Designing a minibinder against an HK97 gp10 family phage protein

The target was a bacterial protein of the HK97 gp10 phage family, or possibly one domain of it.

Target sequence: MISEHYKRIKRNVELRFSDILKSAELIQGTAGRIRKLRLSLIDNTFVDIWYSSDGSYSYHWEQRNVRDAIYRHDNAPHKKWRNVSTFPKHCHDGSQLKVIESFLPDNYENAVDEFLRLVREKMIAEQIAATKTDKTR

The starting binder was an 83-residue design with three helices.

Starting sequence: MTRAERVALLDRLEEANDEFDNLGWKSYELGKLYKKALNAYEDAEDDDDDEGSGRSRRRARRFERAYRRFMRRYRRLRRAEAQ

Folding the sequences together gives this model.
């Protein structure tokens, strides 16, 4: 069930990605169903992970409170993306209109893991640059 | 309709709206219908201890109508997005 997906992902992320994670929250709807998993990251960005009952998904890294960017993988079958070789899977790389292939695995646990590894790599690279400046003290 | 039936409709309403939000689909009109349906649900919840009264039945029907208006628009827009 989708609620078990969210709970399992939350546990795995807290274990494997604690280095970038400020908090992980199961967002419940008015009906009590878990609607999404929100990961607040240490750089004041966040990731939203969402699954629908019909098999749609979204892995969205929201960065616009820090920089003018988004990074999202989803499988919505918009006809605009029919020529993307991984259709209906696609990736919004930097902005809504910049679309490339999505090569995330179909297994949801592996997909989240790979998505968050990319996010971590970018965050760590930015922190390493800033920390080198501070470490000369 | 029963409270359980209202909760089931609310669940479908929220899931449909979440699809649009999380996939980056935008519609001002759908957003208005969503807010109206949520408000009607909350009004019906306020009468939950009085289930079966005329006021409670009236508010439940109001929610059901708002839900149906939202779902009709949602299905139309969803079809256009998937085309």
């Amino acid at each position: 069930m989708i609620s078990e997906h969210y709970k399992r992902i939350k546990r795995n992320v807290e274990l494997r990605f604690s280095d970038i994670l400020k908090s992980a929250e199961l967002i419940q709807g008015t009906a009590g169903r878990i609607r999404k998993l929100r990961l607040s990251l240490i750089d004041n960005t966040f990731v939203d992970i969402w699954y629908s009952s019909d098999g749609s998904y979204s892995y969205h890294w929201e960065q616009r409170n820090v920089r003018d960017a988004i990074y999202r993988h989803d499988n919505a079958p918009h006809k605009k993306w029919r020529n993307v070789s991984t259709f209906p899977k696609h990736c919004h790389d930097g902005s809504q209109l910049k679309v490339i292939e999505s090569f995330l695995p179909d297994n949801y646990e592996n997909a989240v893991d790979e998505f968050l590894r990319l996010v971590r790599e970018k965050m760590i690279a930015e922190q390493i640059a800033a920390t080198k400046t501070d470490k000369t003290r | 309709m029963t409270r359980a039936e209202r909760v089931a409709l609310l669940d479908r309403l929220e899931e449909a709206n979440d699809e649009f939000d999380n996939l980056g689909w935008k519609s001002y009109e759908l957003g208005k219908l969503y807010k109206k349906a949520l408000n009607a649900y909350e009004d019906a919840e306020d009468d939950d201890d009085d289930e079966g009264s005329g006021r409670s039945r009236r508010r439940a029907r109001r929610f059901e109508r708002a839900y149906r208006r939202f779902m009709r628009r949602y299905r139309r827009l969803r079809r256009a997005e998937a085309q």

The site on the target combined strand residues, including Arg35, Lys36 and Trp50, with loops around Thr30 and Arg33 and around Ala76 and His78. The binder met it mainly through helix 1. All structures and binding effects here were computed, and experiments would be needed to confirm them. Each design was compared with the template, meaning the best design up to that point. Mutations always refer to the binder.

Design 1. L10F, E14I and E15D changed helix 1, where Leu10 lay against the target's Thr30, Glu14 hydrogen-bonded to Thr30 and touched Gly29 and Arg35, and Glu15 touched Arg33. By the model, this design was much less likely to bind. Phe10 still met Thr30 and Asp15 formed a salt bridge with Arg33, but Ile14 touched only Arg35, the binder shifted, and its Asp11 lost a salt bridge to Arg33. Losing Glu14's hydrogen bonds may have mattered, although no mutation was isolated.

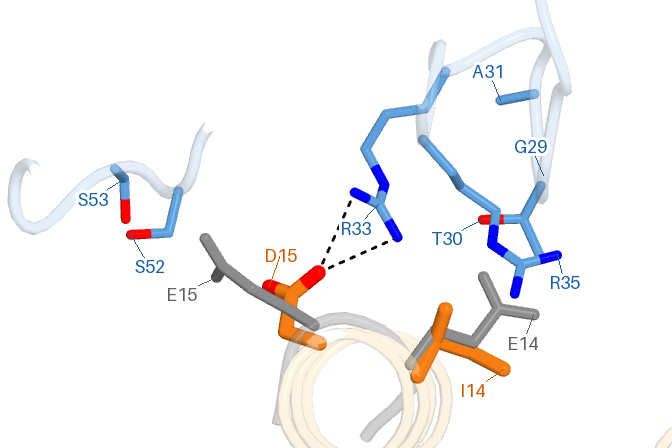
E14I and E15D near the target's Thr30, Arg33 and Arg35, with old side chains in gray, new ones in orange and target residues in blue. The close-ups each come from a single predicted structure, whose polar contacts are dashed; the discussion ignores those that don't recur across predictions.

Design 2. D11Y replaced a helix 1 aspartate that touched the target's Ala31 and paired with Arg33. The mutation was computed to be favorable, and this design became the template. Tyr11 lay against Arg33, while the binder's Glu14 took up a salt bridge to that arginine and its Asp18 reached Trp50. An aromatic ring can pack well against arginine, and this arrangement apparently outweighed small losses at Ala31 and Thr30.

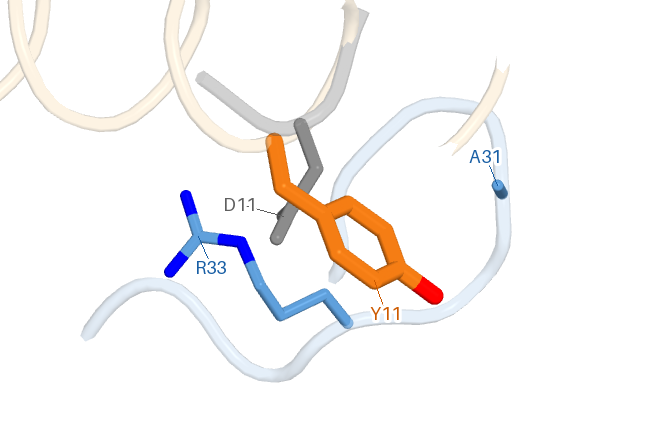
D11Y beside the target's Ala31 and Arg33.

Design 3. Y11W, Y34E and E81Y changed one residue in each helix. Tyr11 had rested on the target's Arg33, Tyr34 had hydrogen-bonded to Arg35, and the backbone of Glu81 had bonded to His78. The combination was computed to be unfavorable. Trp11 added contacts with Thr30 and Ala31, and Tyr81 lay against His78, but Glu34 hardly reached Arg35. Polar bonds lost at positions 34 and 81 may have contributed, though the blame could not be divided.

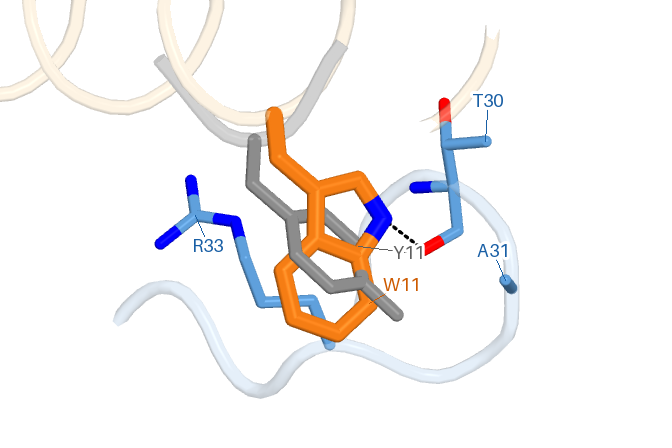
Y11W among the target's Thr30, Ala31 and Arg33.

Design 4. R3K, E15D and L23F all fell in helix 1. Arg3 had no lasting target contact, Glu15 now met the target's Ser52 and Ser53, and Leu23 touched Trp50, Asp74 and Ala76. The model made this design more likely to bind, and all three mutations entered the template. Lys3 stayed clear of the target, Asp15 paired with Arg33, and Phe23 extended the leucine's contacts to Ser56. The binder's Glu14 gained a salt bridge to Arg35, while its Asp18 lost one to Arg33. Better charge pairing and fuller packing were both plausible causes.

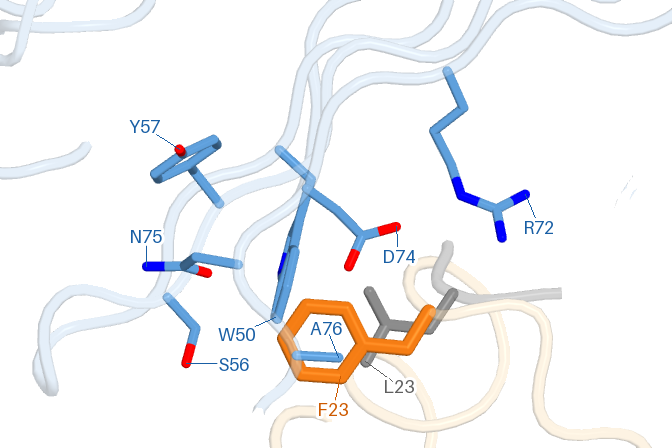
L23F near the target's Trp50, Ser56, Asp74 and Ala76.

Design 5. W25M altered the loop after helix 1, where Trp25 touched the target's Ala76. Predicted binding was essentially unchanged, so the template stood. Met25 settled against His78, and the binder's Glu81 lost its hydrogen bonds to that histidine. The large ring did not appear essential here.

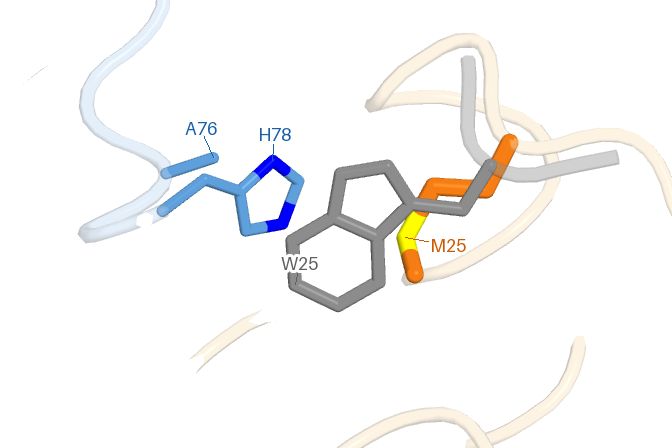
W25M near the target's Ala76 and His78.

Design 6. A82L enlarged a residue at the end of helix 3 that only grazed the target's Pro77 and Lys79. The result was more likely to bind, by the model, and became the template. Leu82 packed against Pro77, and its backbone hydrogen-bonded to that of Lys79. Nonpolar contact with the proline ring probably helped seat the helix end, even though the binder's Trp25 left Ala76 and its Glu81 lost some contact with His78.

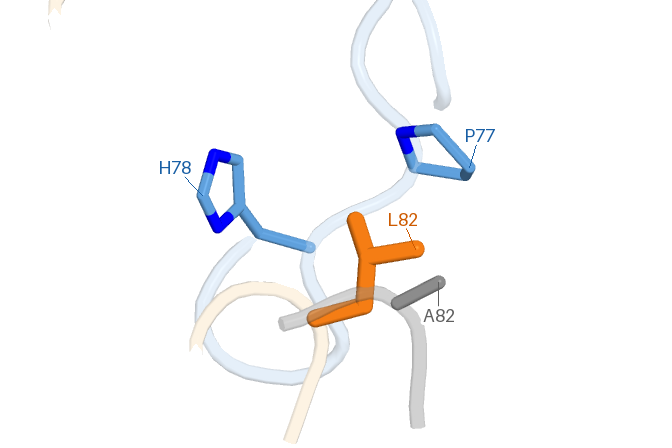
A82L beside the target's Pro77 and His78.

Design 7. D18Q removed the charge from a helix 1 residue that formed a salt bridge with the target's Arg35 and touched Trp50. This was computed to be unfavorable. Gln18 still met both and hydrogen-bonded to Arg35, but the binder's Asn22 and Tyr34 lost their bonds to Lys36 and Arg35, respectively. Neutral hydrogen bonds seemed a poor substitute for the ion pair.

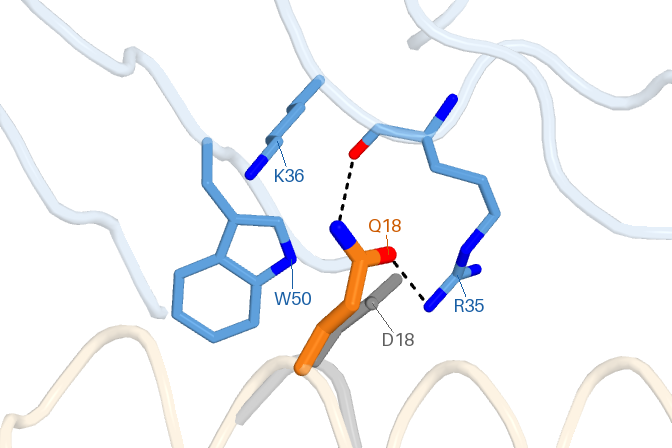
D18Q near the target's Arg35, Lys36 and Trp50.

Design 8. S56A changed the binder's own Ser56, a helix 3 residue with no persistent target contact. The computed effect was neutral, and the mutation was not kept. Ala56 also lay outside the interface, which probably explained the tolerance.

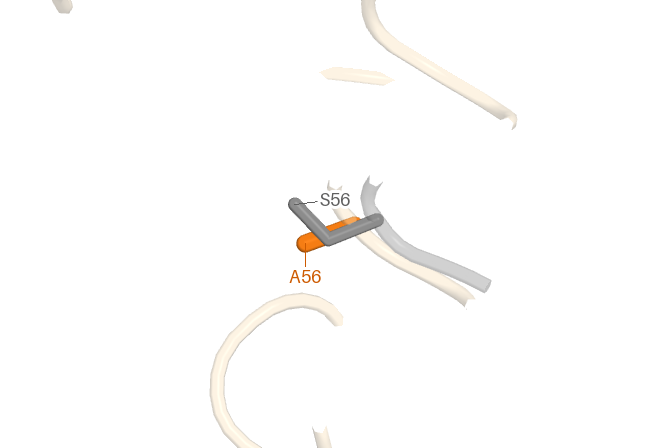
S56A, with no target residue close enough to be drawn.

Design 9. E14M replaced the helix 1 glutamate that now bridged the target's Arg33 and Arg35 and hydrogen-bonded to the Thr30 backbone. By the model, binding became less likely. Met14 touched Gly29, Thr30 and Arg33 but made none of those polar bonds. A new salt bridge from the binder's Asp21 to Lys36 did not compensate, suggesting that negative charge mattered at this particular spot.

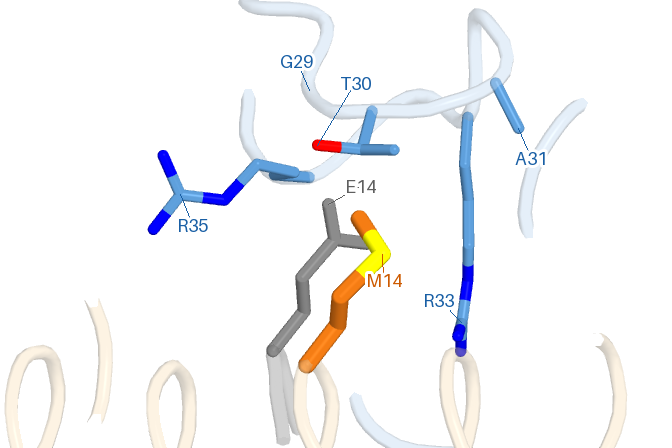
E14M among the target's Gly29, Thr30, Arg33 and Arg35.

Design 10. D18L put a nonpolar side chain in place of the aspartate lying against the target's Arg35 and Trp50. The model judged it unfavorable. Leu18 kept both packing contacts, but Arg35 lost its salt bridges to binder positions 18 and 14. As with glutamine, occupying the space without supplying the charge appeared insufficient.

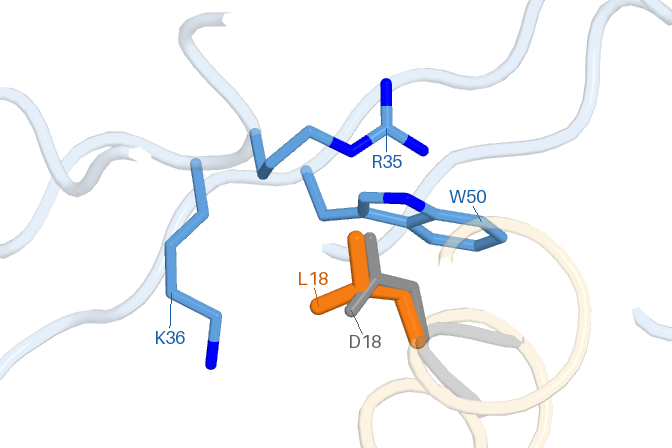
D18L near the target's Arg35, Lys36 and Trp50.

Design 11. Y34W exchanged the helix 2 tyrosine that hydrogen-bonded to the target's Arg35. This design was about as likely to bind as the template, by the model, and was set aside. Trp34 only brushed Arg35, so the tyrosine's bond seemed dispensable. Its loss alone was therefore a weak explanation for design 3.

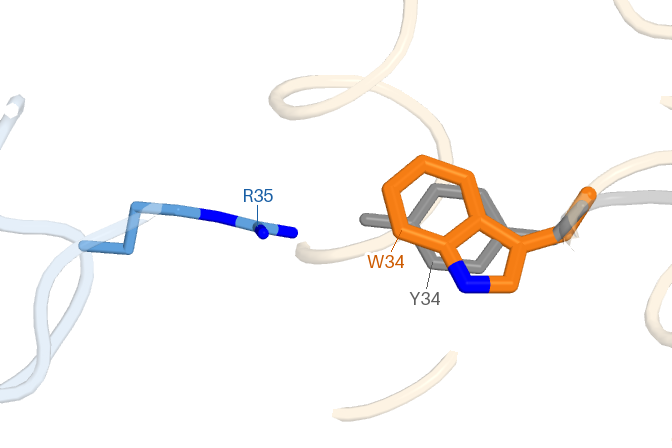
Y34W beside the target's Arg35.

Design 12. Q83R changed the binder's last residue, which made glancing contact with the target's Lys79 and Lys80. The computed outcome hardly moved, and the template was retained. Arg83 only skimmed Lys79, probably too loosely for the added positive charge to matter.

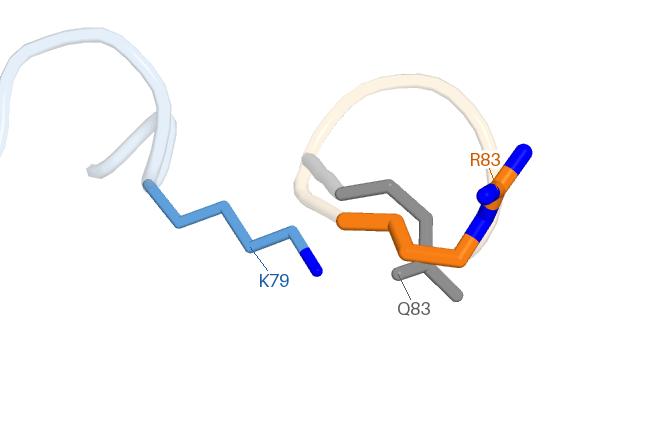
Q83R near the target's Lys79.

Design 13. E14W, N22W and F23L altered three interface residues of helix 1. Glu14 had paired with the target's Arg33 and Arg35, Asn22 had touched Trp50 and bonded to Lys36 and Ser58, and Phe23 had packed around Trp50 and Ala76. Together they were computed to be strongly unfavorable. No reliable binding arrangement emerged, so new contacts could not be assigned. Leu23 had been accommodated earlier, which cast more suspicion on the two bulky tryptophans replacing polar residues.

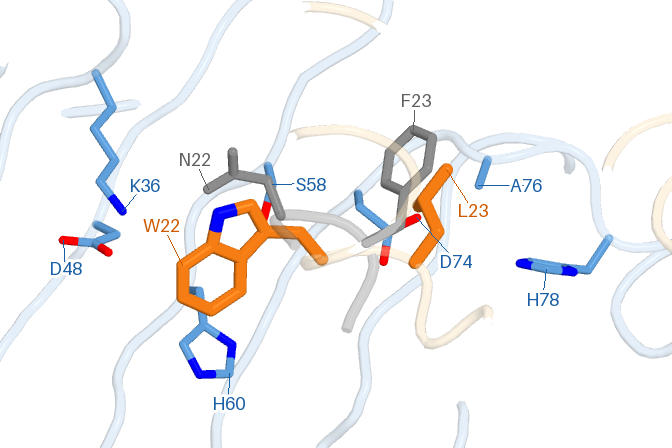
N22W and F23L with the target's Lys36, Ser58, Asp74 and Ala76.

Design 14. E19M, G24I and E81H were combined. Glu19 in helix 1 had touched the target's Trp50, Gly24 in the following loop had grazed Arg72 and Gln96, and the backbone of Glu81 had bonded to His78. The model found this design far less likely to bind. Met19 met Trp50 and Ser56, Ile24 found no stable partner, and His81 made a backbone bond to Lys79. The binder's Asn22 and Phe23 lost their bonds to Lys36, Ser58 and Arg72. Replacing the flexible glycine may have distorted the end of helix 1, but that was not tested alone.

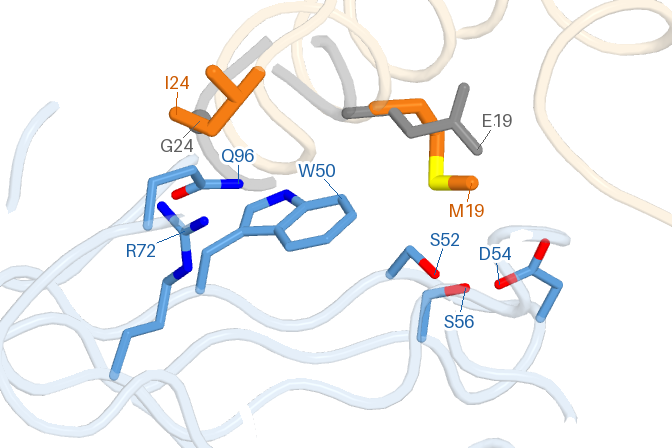
E19M and G24I near the target's Trp50, Ser56, Arg72 and Gln96.

Design 15. E14D shortened the acid that reached the target's Thr30, Arg33 and Arg35. The mutation was computed to be roughly neutral, and the template kept glutamate. Asp14 gave up Thr30 and Arg33 but preserved the salt bridge to Arg35. Set beside methionine, this suggested that charge mattered more than reach.

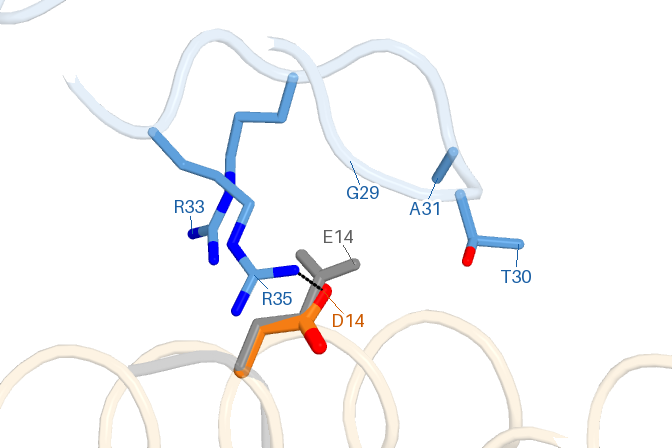
E14D near the target's Thr30, Arg33 and Arg35.

Design 16. E14I, N17E and L82V were made together. Glu14 had bridged the target's two arginines, nearby Asn17 had barely met Arg35, and Leu82 had contacted Pro77 and Lys79. Binding was much less likely, by the model. Ile14 merely touched Arg35, Glu17 stayed marginal, and Val82 kept Pro77 but lost the backbone bond to Lys79. The missing charge at position 14 was a likely contributor, as design 9 suggested, and an acid at 17 did not rescue the design.

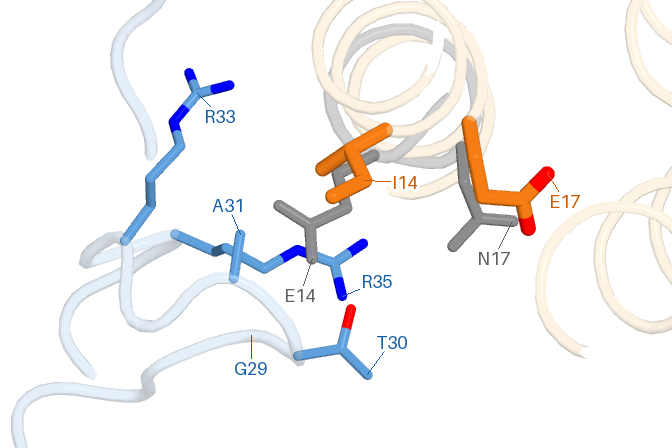
E14I and N17E near the target's Thr30, Arg33 and Arg35.

Design 17. L82H replaced the helix 3 leucine that packed on the target's Pro77 and bonded through its backbone to Lys79. The change was computed to be unfavorable. His82 still touched Pro77, but the backbone bond disappeared, as it had with valine. Leucine's shape may have positioned the main chain better.

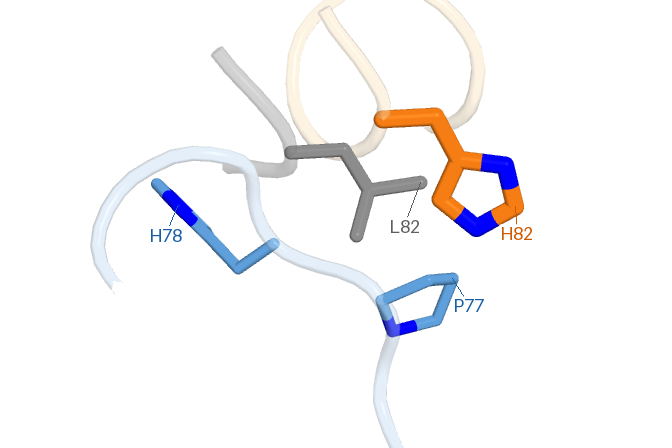
L82H beside the target's Pro77 and His78.

Design 18. D18P placed proline within helix 1, where Asp18 had met the target's Arg35 and Trp50. By the model, this design was far less likely to bind. It could not be placed on the target with confidence. Proline lacks both the charge and the backbone NH needed for helical hydrogen bonding, so it probably disturbed the helix as well as removing the salt bridge.

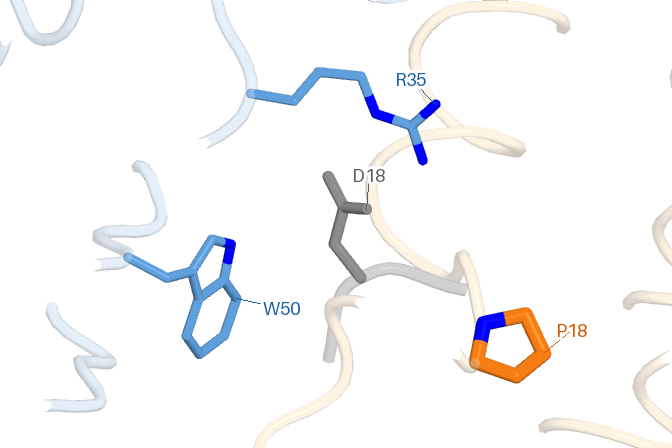
D18P laid onto the template's pose, near the target's Arg35 and Trp50.

The best design overall was design 6, carrying R3K, D11Y, E15D, L23F and A82L. By the model, it was much more likely to bind than the starting design, and its interface was predicted with confidence.

Final sequence: MTKAERVALLYRLEDANDEFDNFGWKSYELGKLYKKALNAYEDAEDDDDDEGSGRSRRRARRFERAYRRFMRRYRRLRRAELQ

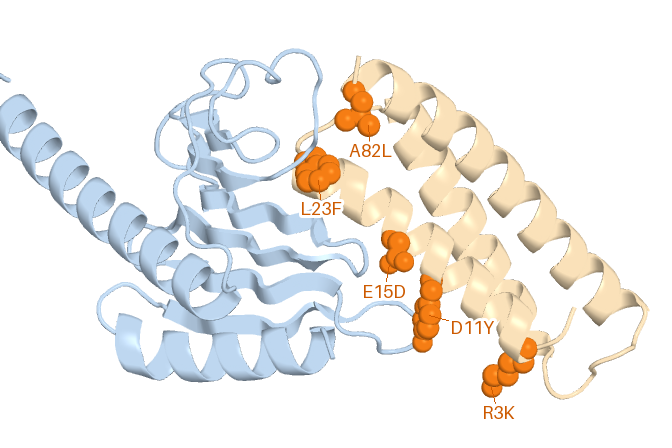
The whole final complex, with the target in pale blue, the binder in pale orange and side chains that differ from the start as orange spheres.

The predictions favored an acidic face on helix 1 opposite the target's Arg33 and Arg35. The clearest preferences were for glutamate or aspartate at binder position 14 and aspartate at 18. Tyr11 was favored over aspartate for packing against Arg33. Further along, the binder's Asn22 bonded to Lys36 and Ser58, and its Phe23 covered the patch around Trp50 and Ala76, although neither Phe23 nor Asp15 was tested alone. At the end of helix 3, leucine at 82 suited the target's Pro77 loop better than alanine or histidine. Binder positions 25, 34, 56 and 83 tolerated the single substitutions tried. The predictions argued against uncharged residues at 14 or 18, against proline in the middle of helix 1 and, less certainly, against bulky replacements for Asn22 or Gly24.